Researcher: A phenylalanine on a loop stands out in this methionine-rich site on the DUF4412 domain-containing protein from Acidisphaera rubrifaciens.

The target sequence is: MLHSRVRRLPGRWAAVTALVVSGVMAGLPGCAPAQAGGGGPKLFPTRDAQVDYTATAGGRENHIRVYYQAGGRHLRVEARGQNSYLLIDLPARRMQVVMDQTKAVMDMPFDPDHMRSFLLSDTAHYTRGGTETVAGVPCTDWTVTVDQGSGRDCVTADGLILRAVAASDTGGPSGMIVATAVSYDTPPADMFAVPDGYRTLSVPAPRAAAPK

The starting minibinder, of 72 residues, is: MKKLSFVSLAMKEFEEYWEEIIESFPRSYRKDIEERAKKNGMSEKEEKEREEELERVLKSLKEQKEVVPFII

Folding the sequences together gives this model.
């Protein structure tokens, strides 16, 4: 009888009797919605984040910083060495090119139907793979399949894409995006707004809305 | 047609969209300048500043063309 009386299994259950009464079912069956979306990744980050990426395509390398505002579903996208940046407002379907040198902003039509392949699409099929660590952050590999092709994305539990690559699709060095640093600090809200006094430039409607 | 990765598909769609904006913007911008000049007048200095602004805007859009396809 001198195996541990508080055997790590039963001793936990004795204390868990109070947990069982209050929430052995992990907060009771009605405490939280079932993880109905647990079959796929979260489609947008659920917490604010800043991610530095190295993006490669066609033998070129770019250094991109993305700020994610989870509550508003806004993005700010900066590239190293450029004076302009993007603000993306997903709910409003608006994209703005902010040009600091010119003190101007260009509002562009944003068609999420053509651009949903940049985001984790709610119409894609997701197949869960293993786990990896990218930029010191754990993520789940997903094979992402749409009508026009497939890829692999490593996505954190809270919906950050840390790596996106072609899954056996192309020869040679092809397009990929890899996170090199992740920060969960909340960016100031004014980083997602056009600075005061910038002049708005008129933009022609894209031909993508033209007759078929 | 060869299947593209999800990232390559996104890059192609966005690049085509961006290229259309770059190609059509100068005509739209100059039309706006001409309408303002007819309505309010515009000095030669102001016209030159508008053309220089157009040149800077196009430079910014072309630079973003190289980056935007990699976003998200």
């Amino acid at each position: 009888m001198l195996h541990s009386r508080v055997r790590r299994l039963p001793g936990r259950w004795a204390a868990v009797t109070a947990l069982v009464v209050s929430g052995v079912m992990a907060g009771l069956p009605g405490c939280a919605p079932a993880q109905a979306g647990g079959g796929g990744p979260k489609l947008f980050p659920t917490r604010d984040a800043q991610v530095d990426y190295t993006a490669t395509a066609g033998g070129r390398e770019n250094h991109i910083r993305v700020y994610y505002q989870a509550g508003g579903r806004h993005l700010r996208v900066e590239a190293r060495g450029q004076n302009s940046y993007l603000l993306i407002d997903l709910p409003a379907r608006r994209m703005q090119v902010v040009m600091d040198q010119t003190k101007a902003v260009m509002d562009m039509p944003f068609d999420p139907d053509h651009m949903r392949s940049f985001l984790l699409s709610d119409t894609a099929h997701y197949t869960r793979g293993g786990t990896e660590t990218v930029a010191g952050v754990p993520c789940t590999d997903w094979t992402v399949t749409v009508d026009q092709g497939s890829g692999r994305d490593c996505v954190t539990a809270d919906g950050l894409i840390l790596r996106a690559v072609a899954a056996s699709d192309t020869g040679g060095p092809s397009g990929m995006i890899v996170a090199t640093a992740v920060s969960y600090d909340t960016p100031p809200a004014d980083m997602f707004a056009v600075p005061d006094g910038y002049r708005t430039l008129s933009v022609p409607a894209p031909r993508a809305a033209a007759p078929k | 047609m060869k299947k593209l990765s999800f990232v390559s598909l996104a890059m192609k769609e966005f690049e085509e969209y961006w290229e259309e904006i770059i190609e059509s913007f100068p005509r739209s911008y100059r039309k706006d300048i001409e309408e303002r000049a007819k309505k309010n007048g515009m000095s030669e200095k102001e016209e030159k500043e508008r053309e220089e602004e157009l040149e800077r805007v196009l430079k910014s859009l072309k630079e973003q063309k190289e980056v935007v396809p990699f976003i998200i």

How is each mutation judged?

Modeller: Each trial is compared with the template, the best design so far. All structures and outcomes here are predicted, and none is measured.

Researcher: What does mutating the binder's phenylalanine 70 to isoleucine do?

Modeller: Phe70, in helix 2, rests against target Ala55, Thr56, Ala57, Ile64 and Ile177. The mutation is predicted to be neutral, so the template stays. Isoleucine reaches target Ala55 and Asn62, suggesting that a smaller hydrophobic group suffices.

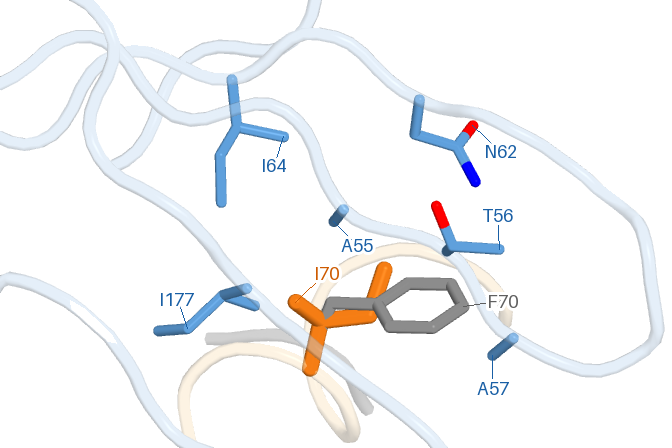
Phenylalanine 70 to isoleucine, with the old side chain gray, the new one orange and target residues, including Ala55 and Asn62, blue. These views use one predicted model apiece and draw its polar contacts as dashes; some don't hold up in repeat predictions, and the text doesn't count them.

Researcher: And glutamate 20 to aspartate with glutamate 63 to asparagine?

Modeller: Glu20, in helix 1, touches target Pro206 and forms a salt bridge and hydrogen bond with Arg207. In helix 2, Glu63's backbone hydrogen-bonds to target Gln82. Predicted binding is unchanged. Aspartate keeps the salt bridge and asparagine lies against Gln82, which may be enough.

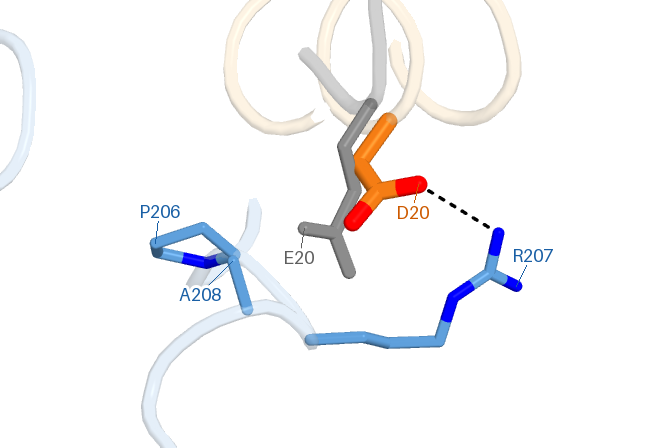
Glutamate 20 to aspartate, beside target Pro206 and Arg207.

Researcher: What about glutamine 64 to arginine?

Modeller: Gln64, in helix 2, hydrogen-bonds to target Gln82 and Ser84, including the serine's backbone. The mutation is predicted to destabilize the complex severely. No reliable binding arrangement emerges. A compact amide both donates and accepts hydrogen bonds, a role the longer, charged arginine probably cannot fill.

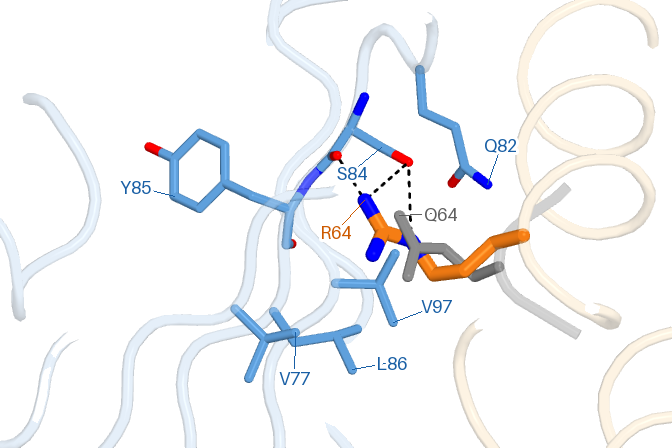
Glutamine 64 to arginine, with target Gln82, Ser84 and Leu86.

Researcher: How does valine 7 to isoleucine fare with glutamate 66 to leucine?

Modeller: Val7, in the opening loop, has no consistent partner, while Glu66 in helix 2 forms a salt bridge with target Arg60. The pair is predicted to be neutral. The binder shifts, Ile7 meeting target Phe118, Ala164, Val165 and Gly175, and Leu66 meeting target Ser84. New packing may offset the lost bridge.

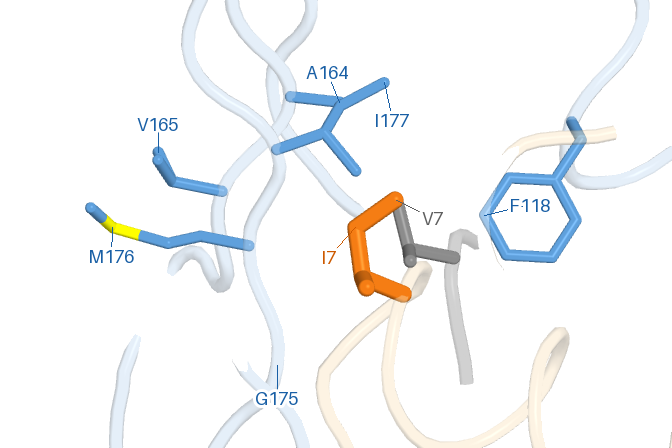
Valine 7 to isoleucine, near target Phe118, Val165 and Gly175.

Researcher: And glutamate 53 to lysine with valine 57 to alanine?

Modeller: In helix 2, Glu53 touches target Thr102 and pairs with Arg199, while Val57 contacts target Met99 and Leu201. The mutations are predicted to diminish binding. In a shifted arrangement, Lys53 meets target Gln101, and Ala57 only grazes the surface. Charge reversal, lost hydrophobic bulk or both could be responsible.

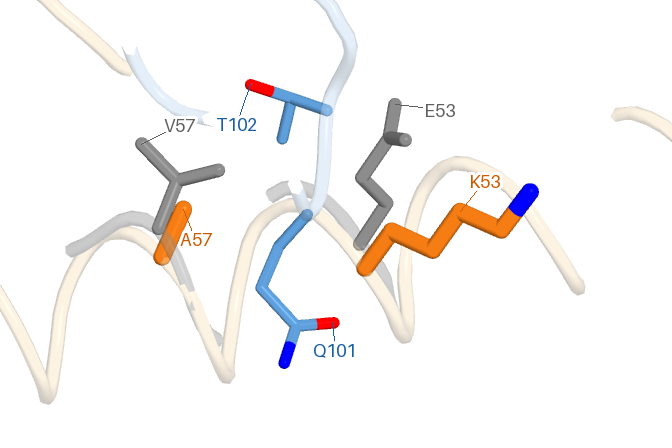
Glutamate 53 to lysine and valine 57 to alanine, by target Gln101 and Thr102.

Researcher: What of phenylalanine 25 to proline with isoleucine 71 to valine?

Modeller: Phe25, in helix 1, lies on target Met106 and Leu201, and Ile71, in helix 2, on target Val77 and Leu86. This trial is predicted to be strongly deleterious. The binder cannot be placed with confidence. Proline may disrupt the helix, but both mutations remove hydrophobic surface, so neither can be singled out.

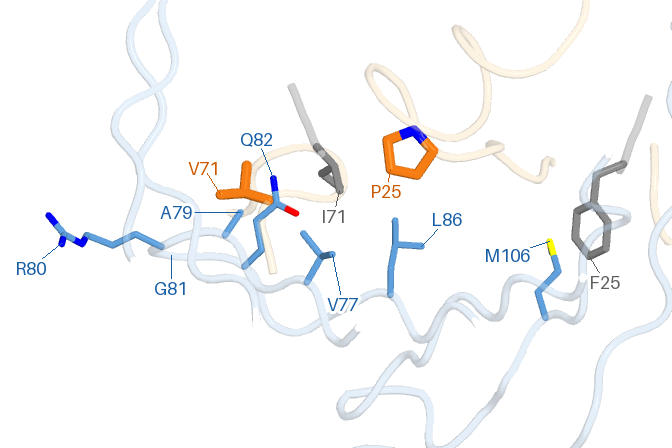
Phenylalanine 25 to proline and isoleucine 71 to valine, overlaid on the template's pose with target Val77, Leu86 and Met106.

Researcher: And glutamate 63 to methionine with glutamine 64 to proline?

Modeller: Both original residues hydrogen-bond to target Gln82, and Gln64 also to target Ser84. The pair is predicted to diminish binding greatly. No dependable placement results. Proline removes the side-chain amide and may distort helix 2, though its effect is not separated from methionine's.

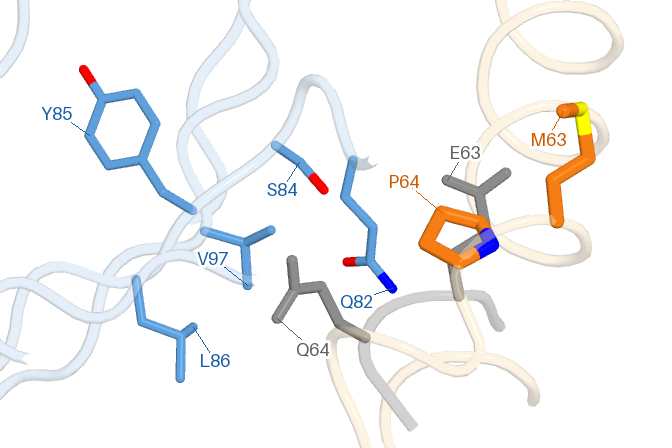
Glutamate 63 to methionine and glutamine 64 to proline, overlaid on the template's pose with target Gln82 and Ser84.

Researcher: What follows from lysine 2 to tyrosine with leucine 4 to arginine?

Modeller: In the opening loop, Lys2 has no lasting contact and Leu4 brushes target Gln148 and Asp169. The predicted effect is neutral. The binder shifts, but Tyr2 only skims target Asp169 and Arg4 finds no regular partner, so little seems gained or lost.

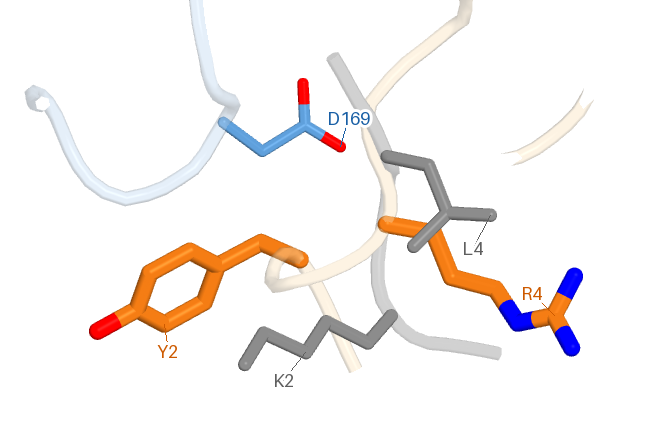
Lysine 2 to tyrosine and leucine 4 to arginine, with target Asp169.

Researcher: And isoleucine 72 to methionine?

Modeller: Ile72, the binder's terminal residue, leans on target Phe118. Modelled stability stays about the same. Methionine contacts target Met115 and its backbone hydrogen-bonds to target Ser117, apparently an even trade.

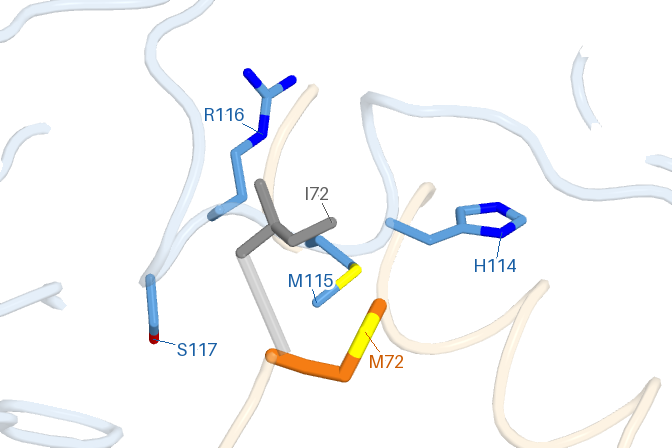
Isoleucine 72 to methionine, near target Met115 and Ser117.

Researcher: How about leucine 4 to aspartate?

Modeller: Leu4 has only glancing contact with target Gln148 and Asp169. This is predicted to be neutral. Aspartate just reaches target Gly149, so neither side chain appears to contribute much.

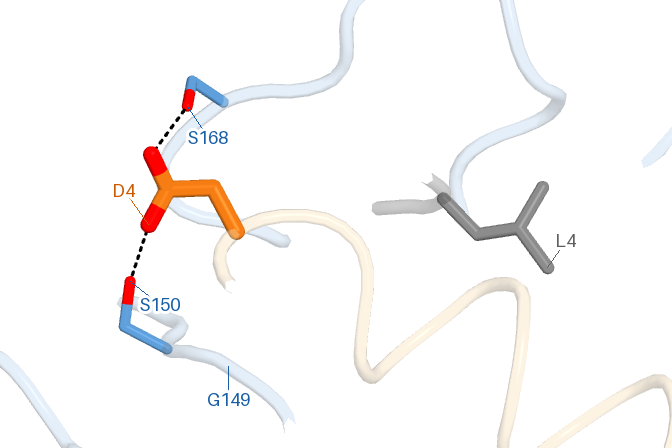
Leucine 4 to aspartate, beside target Gly149 and Ser150.

Researcher: And glutamate 63 to histidine?

Modeller: Glu63 bonds to target Gln82 through its backbone. Binding is expected to hold steady. Histidine rests against Gln82, as asparagine does, suggesting that the negative charge is dispensable.

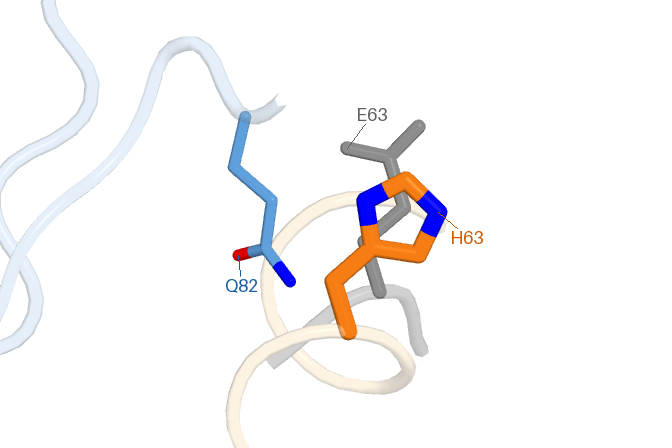
Glutamate 63 to histidine, with target Gln82.

Researcher: What does glutamate 13 to histidine do?

Modeller: Glu13, in helix 1, grazes target His114. The mutation is predicted to leave stability unchanged. Histidine scarcely reaches target Ala209, consistent with a peripheral position.

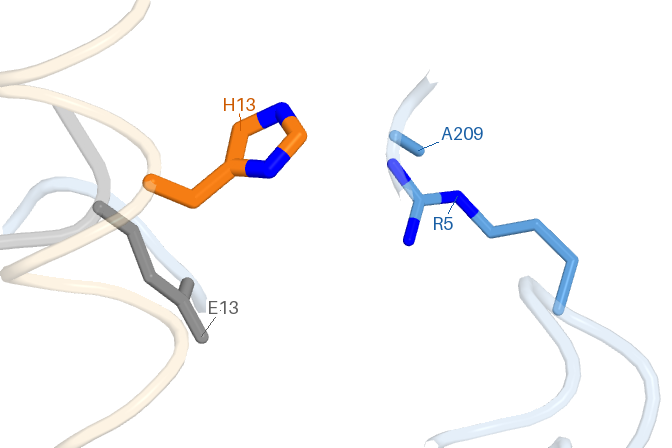
Glutamate 13 to histidine, with target Arg5 and Ala209.

Researcher: And glutamate 66 to valine?

Modeller: Glu66 supplies the salt bridge to target Arg60. Valine is predicted to be deleterious. It only brushes target Arg60, Asn62 and Gln82. The leucine trial also loses the bridge, without penalty, so the difference may lie in that trial's compensating packing or valine's poorer fit to a helix.

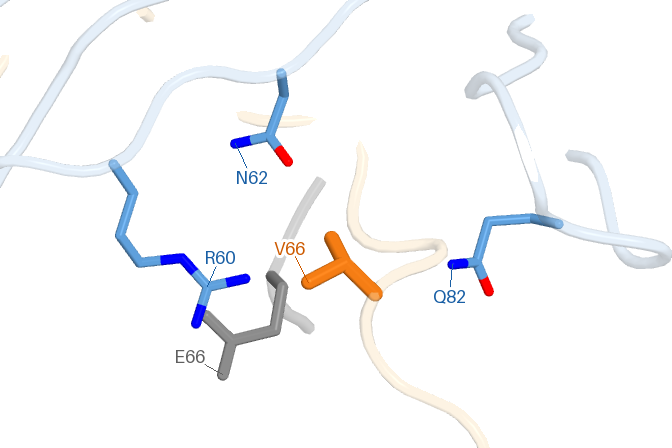
Glutamate 66 to valine, near target Arg60, Asn62 and Gln82.

Researcher: What about tyrosine 17 to valine with glutamate 53 to glutamine?

Modeller: Tyr17, in helix 1, hydrogen-bonds to the target's Pro109 backbone and lies against its Pro206. Glu53 engages target Thr102 and Arg199. The pair is predicted to destabilize the complex. Valine contacts target Pro206, Ala208 and Ala209 without that hydrogen bond, while glutamine reduces the Arg199 salt bridge to a hydrogen bond. Either loss could matter.

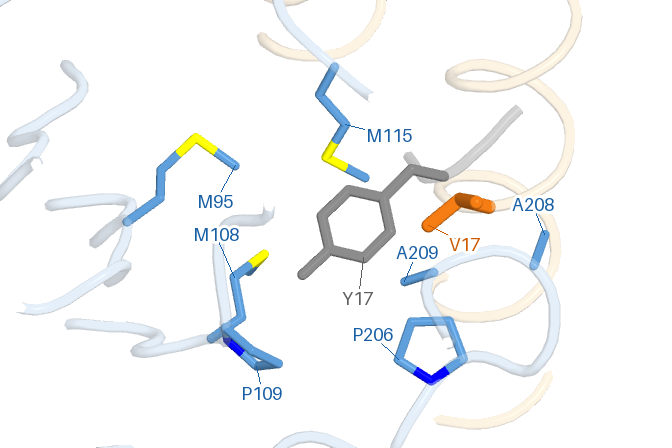
Tyrosine 17 to valine, with target Pro109, Pro206 and Ala208.

Researcher: And arginine 56 to leucine?

Modeller: Arg56, in helix 2, makes faint contact with target Thr102. The mutation is predicted to boost binding and enters the template. Leucine settles against target Gln101 and Thr102, and binder Val68 gains contact with target Met95. A compact, helix-friendly side chain probably covers the carbon portions of those polar residues better than flexible arginine.

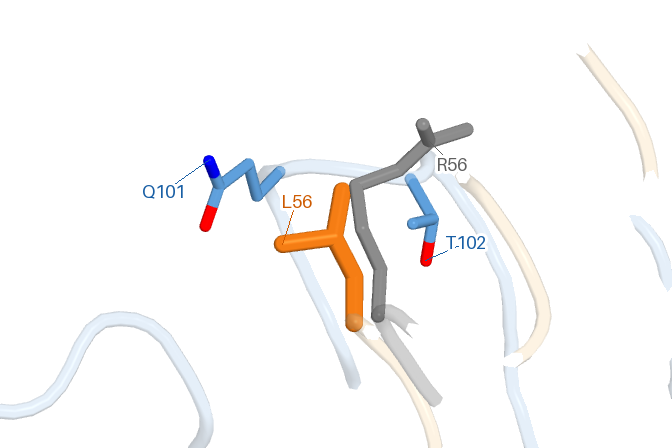
Arginine 56 to leucine, beside target Gln101 and Thr102.

Researcher: How does leucine 4 to phenylalanine fare with tyrosine 17 to arginine?

Modeller: In this template, Leu4 skims target Gln148 and Gly149, and Tyr17 rests on target Pro206. The pair is predicted to be beneficial, and both are carried forward. The binder shifts, laying Phe4 across target Gly149, Ser150, Gly151 and Ala166, small residues that plausibly leave room for a flat ring. Arg17 contacts the target's Pro109 and Pro206 and hydrogen-bonds to its Pro204 backbone. Neither mutation can be credited alone.

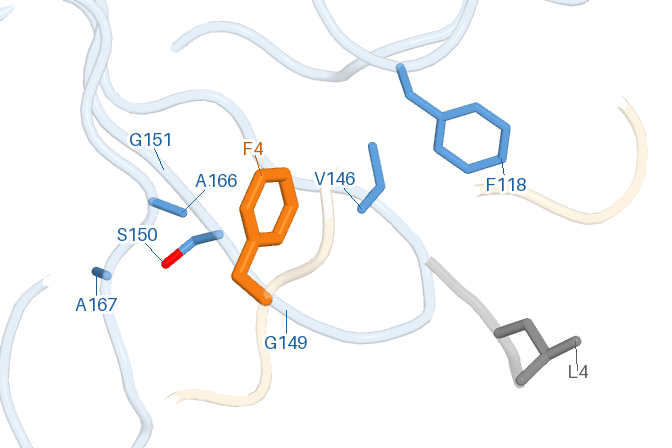
Leucine 4 to phenylalanine, with target Gly149, Ser150, Gly151 and Ala166.

Researcher: And serine 60 to aspartate?

Modeller: Ser60, in helix 2, touches target Met99. The mutation is predicted to be neutral, so serine stays. Aspartate keeps that contact and adds target Ser84, but gains no salt bridge, perhaps explaining the lack of benefit.

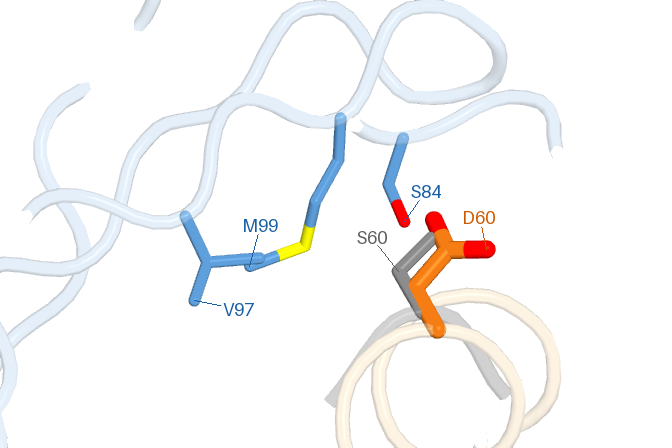
Serine 60 to aspartate, near target Ser84 and Met99.

Researcher: What about phenylalanine 14 to leucine?

Modeller: Phe14, in helix 1, nestles against target Met95 and Met115. Leucine is predicted to diminish binding. It meets target His114 instead, the binder shifts, and binder Arg17 and Ile21 lose target Pro109. Aromatic rings pair well with methionine, so this one probably helps position the helix.

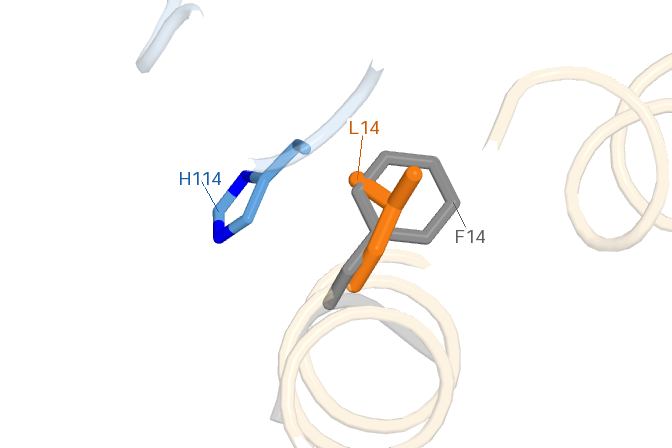
Phenylalanine 14 to leucine, with target His114.

Researcher: Which design is best overall?

Modeller: It combines arginine 56 to leucine, leucine 4 to phenylalanine and tyrosine 17 to arginine. It is predicted to bind far better than the start, with a confidently modelled interface.

Its sequence is: MKKFSFVSLAMKEFEERWEEIIESFPRSYRKDIEERAKKNGMSEKEEKEREEELELVLKSLKEQKEVVPFII

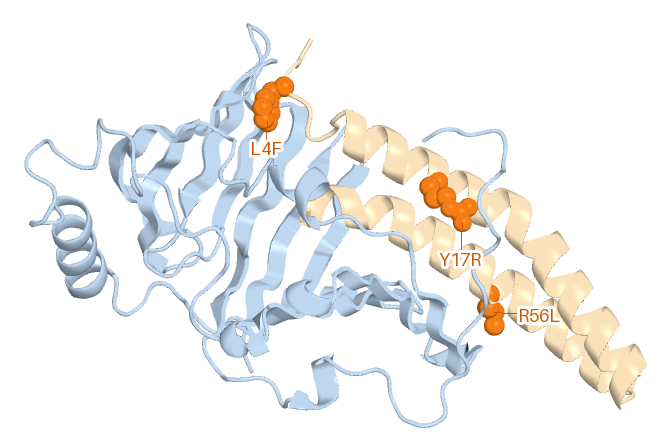
The whole final complex, with the target pale blue, the binder pale orange and side chains that differ from the start as orange spheres.

Researcher: What does this target want from a binder?

Modeller: The predictions favor a broad hydrophobic face over the target's methionines. Binder Phe14 covers target Met95 and Met115, where leucine is a poorer substitute. Binder Trp18, Phe25, Val57 and Leu61 extend that face across target Val97, Met99, Met106 and Met108, though no trial isolates their contributions. Beside it, the predictions favor glutamine at binder position 64, hydrogen-bonding to target Gln82 and Ser84.

Around that core, they favor leucine at binder position 56 and, as a pair, an aromatic ring at 4 and arginine at 17. Acidic residues at binder positions 20, 53 and 66 complement target Arg207, Arg199 and Arg60, although the last bridge appears replaceable when other packing is gained. Binder positions 13, 60, 70 and 72 tolerate the substitutions tried, and 63 accepts asparagine or histidine.

The predictions disfavor arginine at 64 and valine at 66. With less certainty, because those mutations come in pairs, they also disfavor prolines in the contacting helices, valine at 17, shrinking position 57 or 71, and removing the negative charge at 53.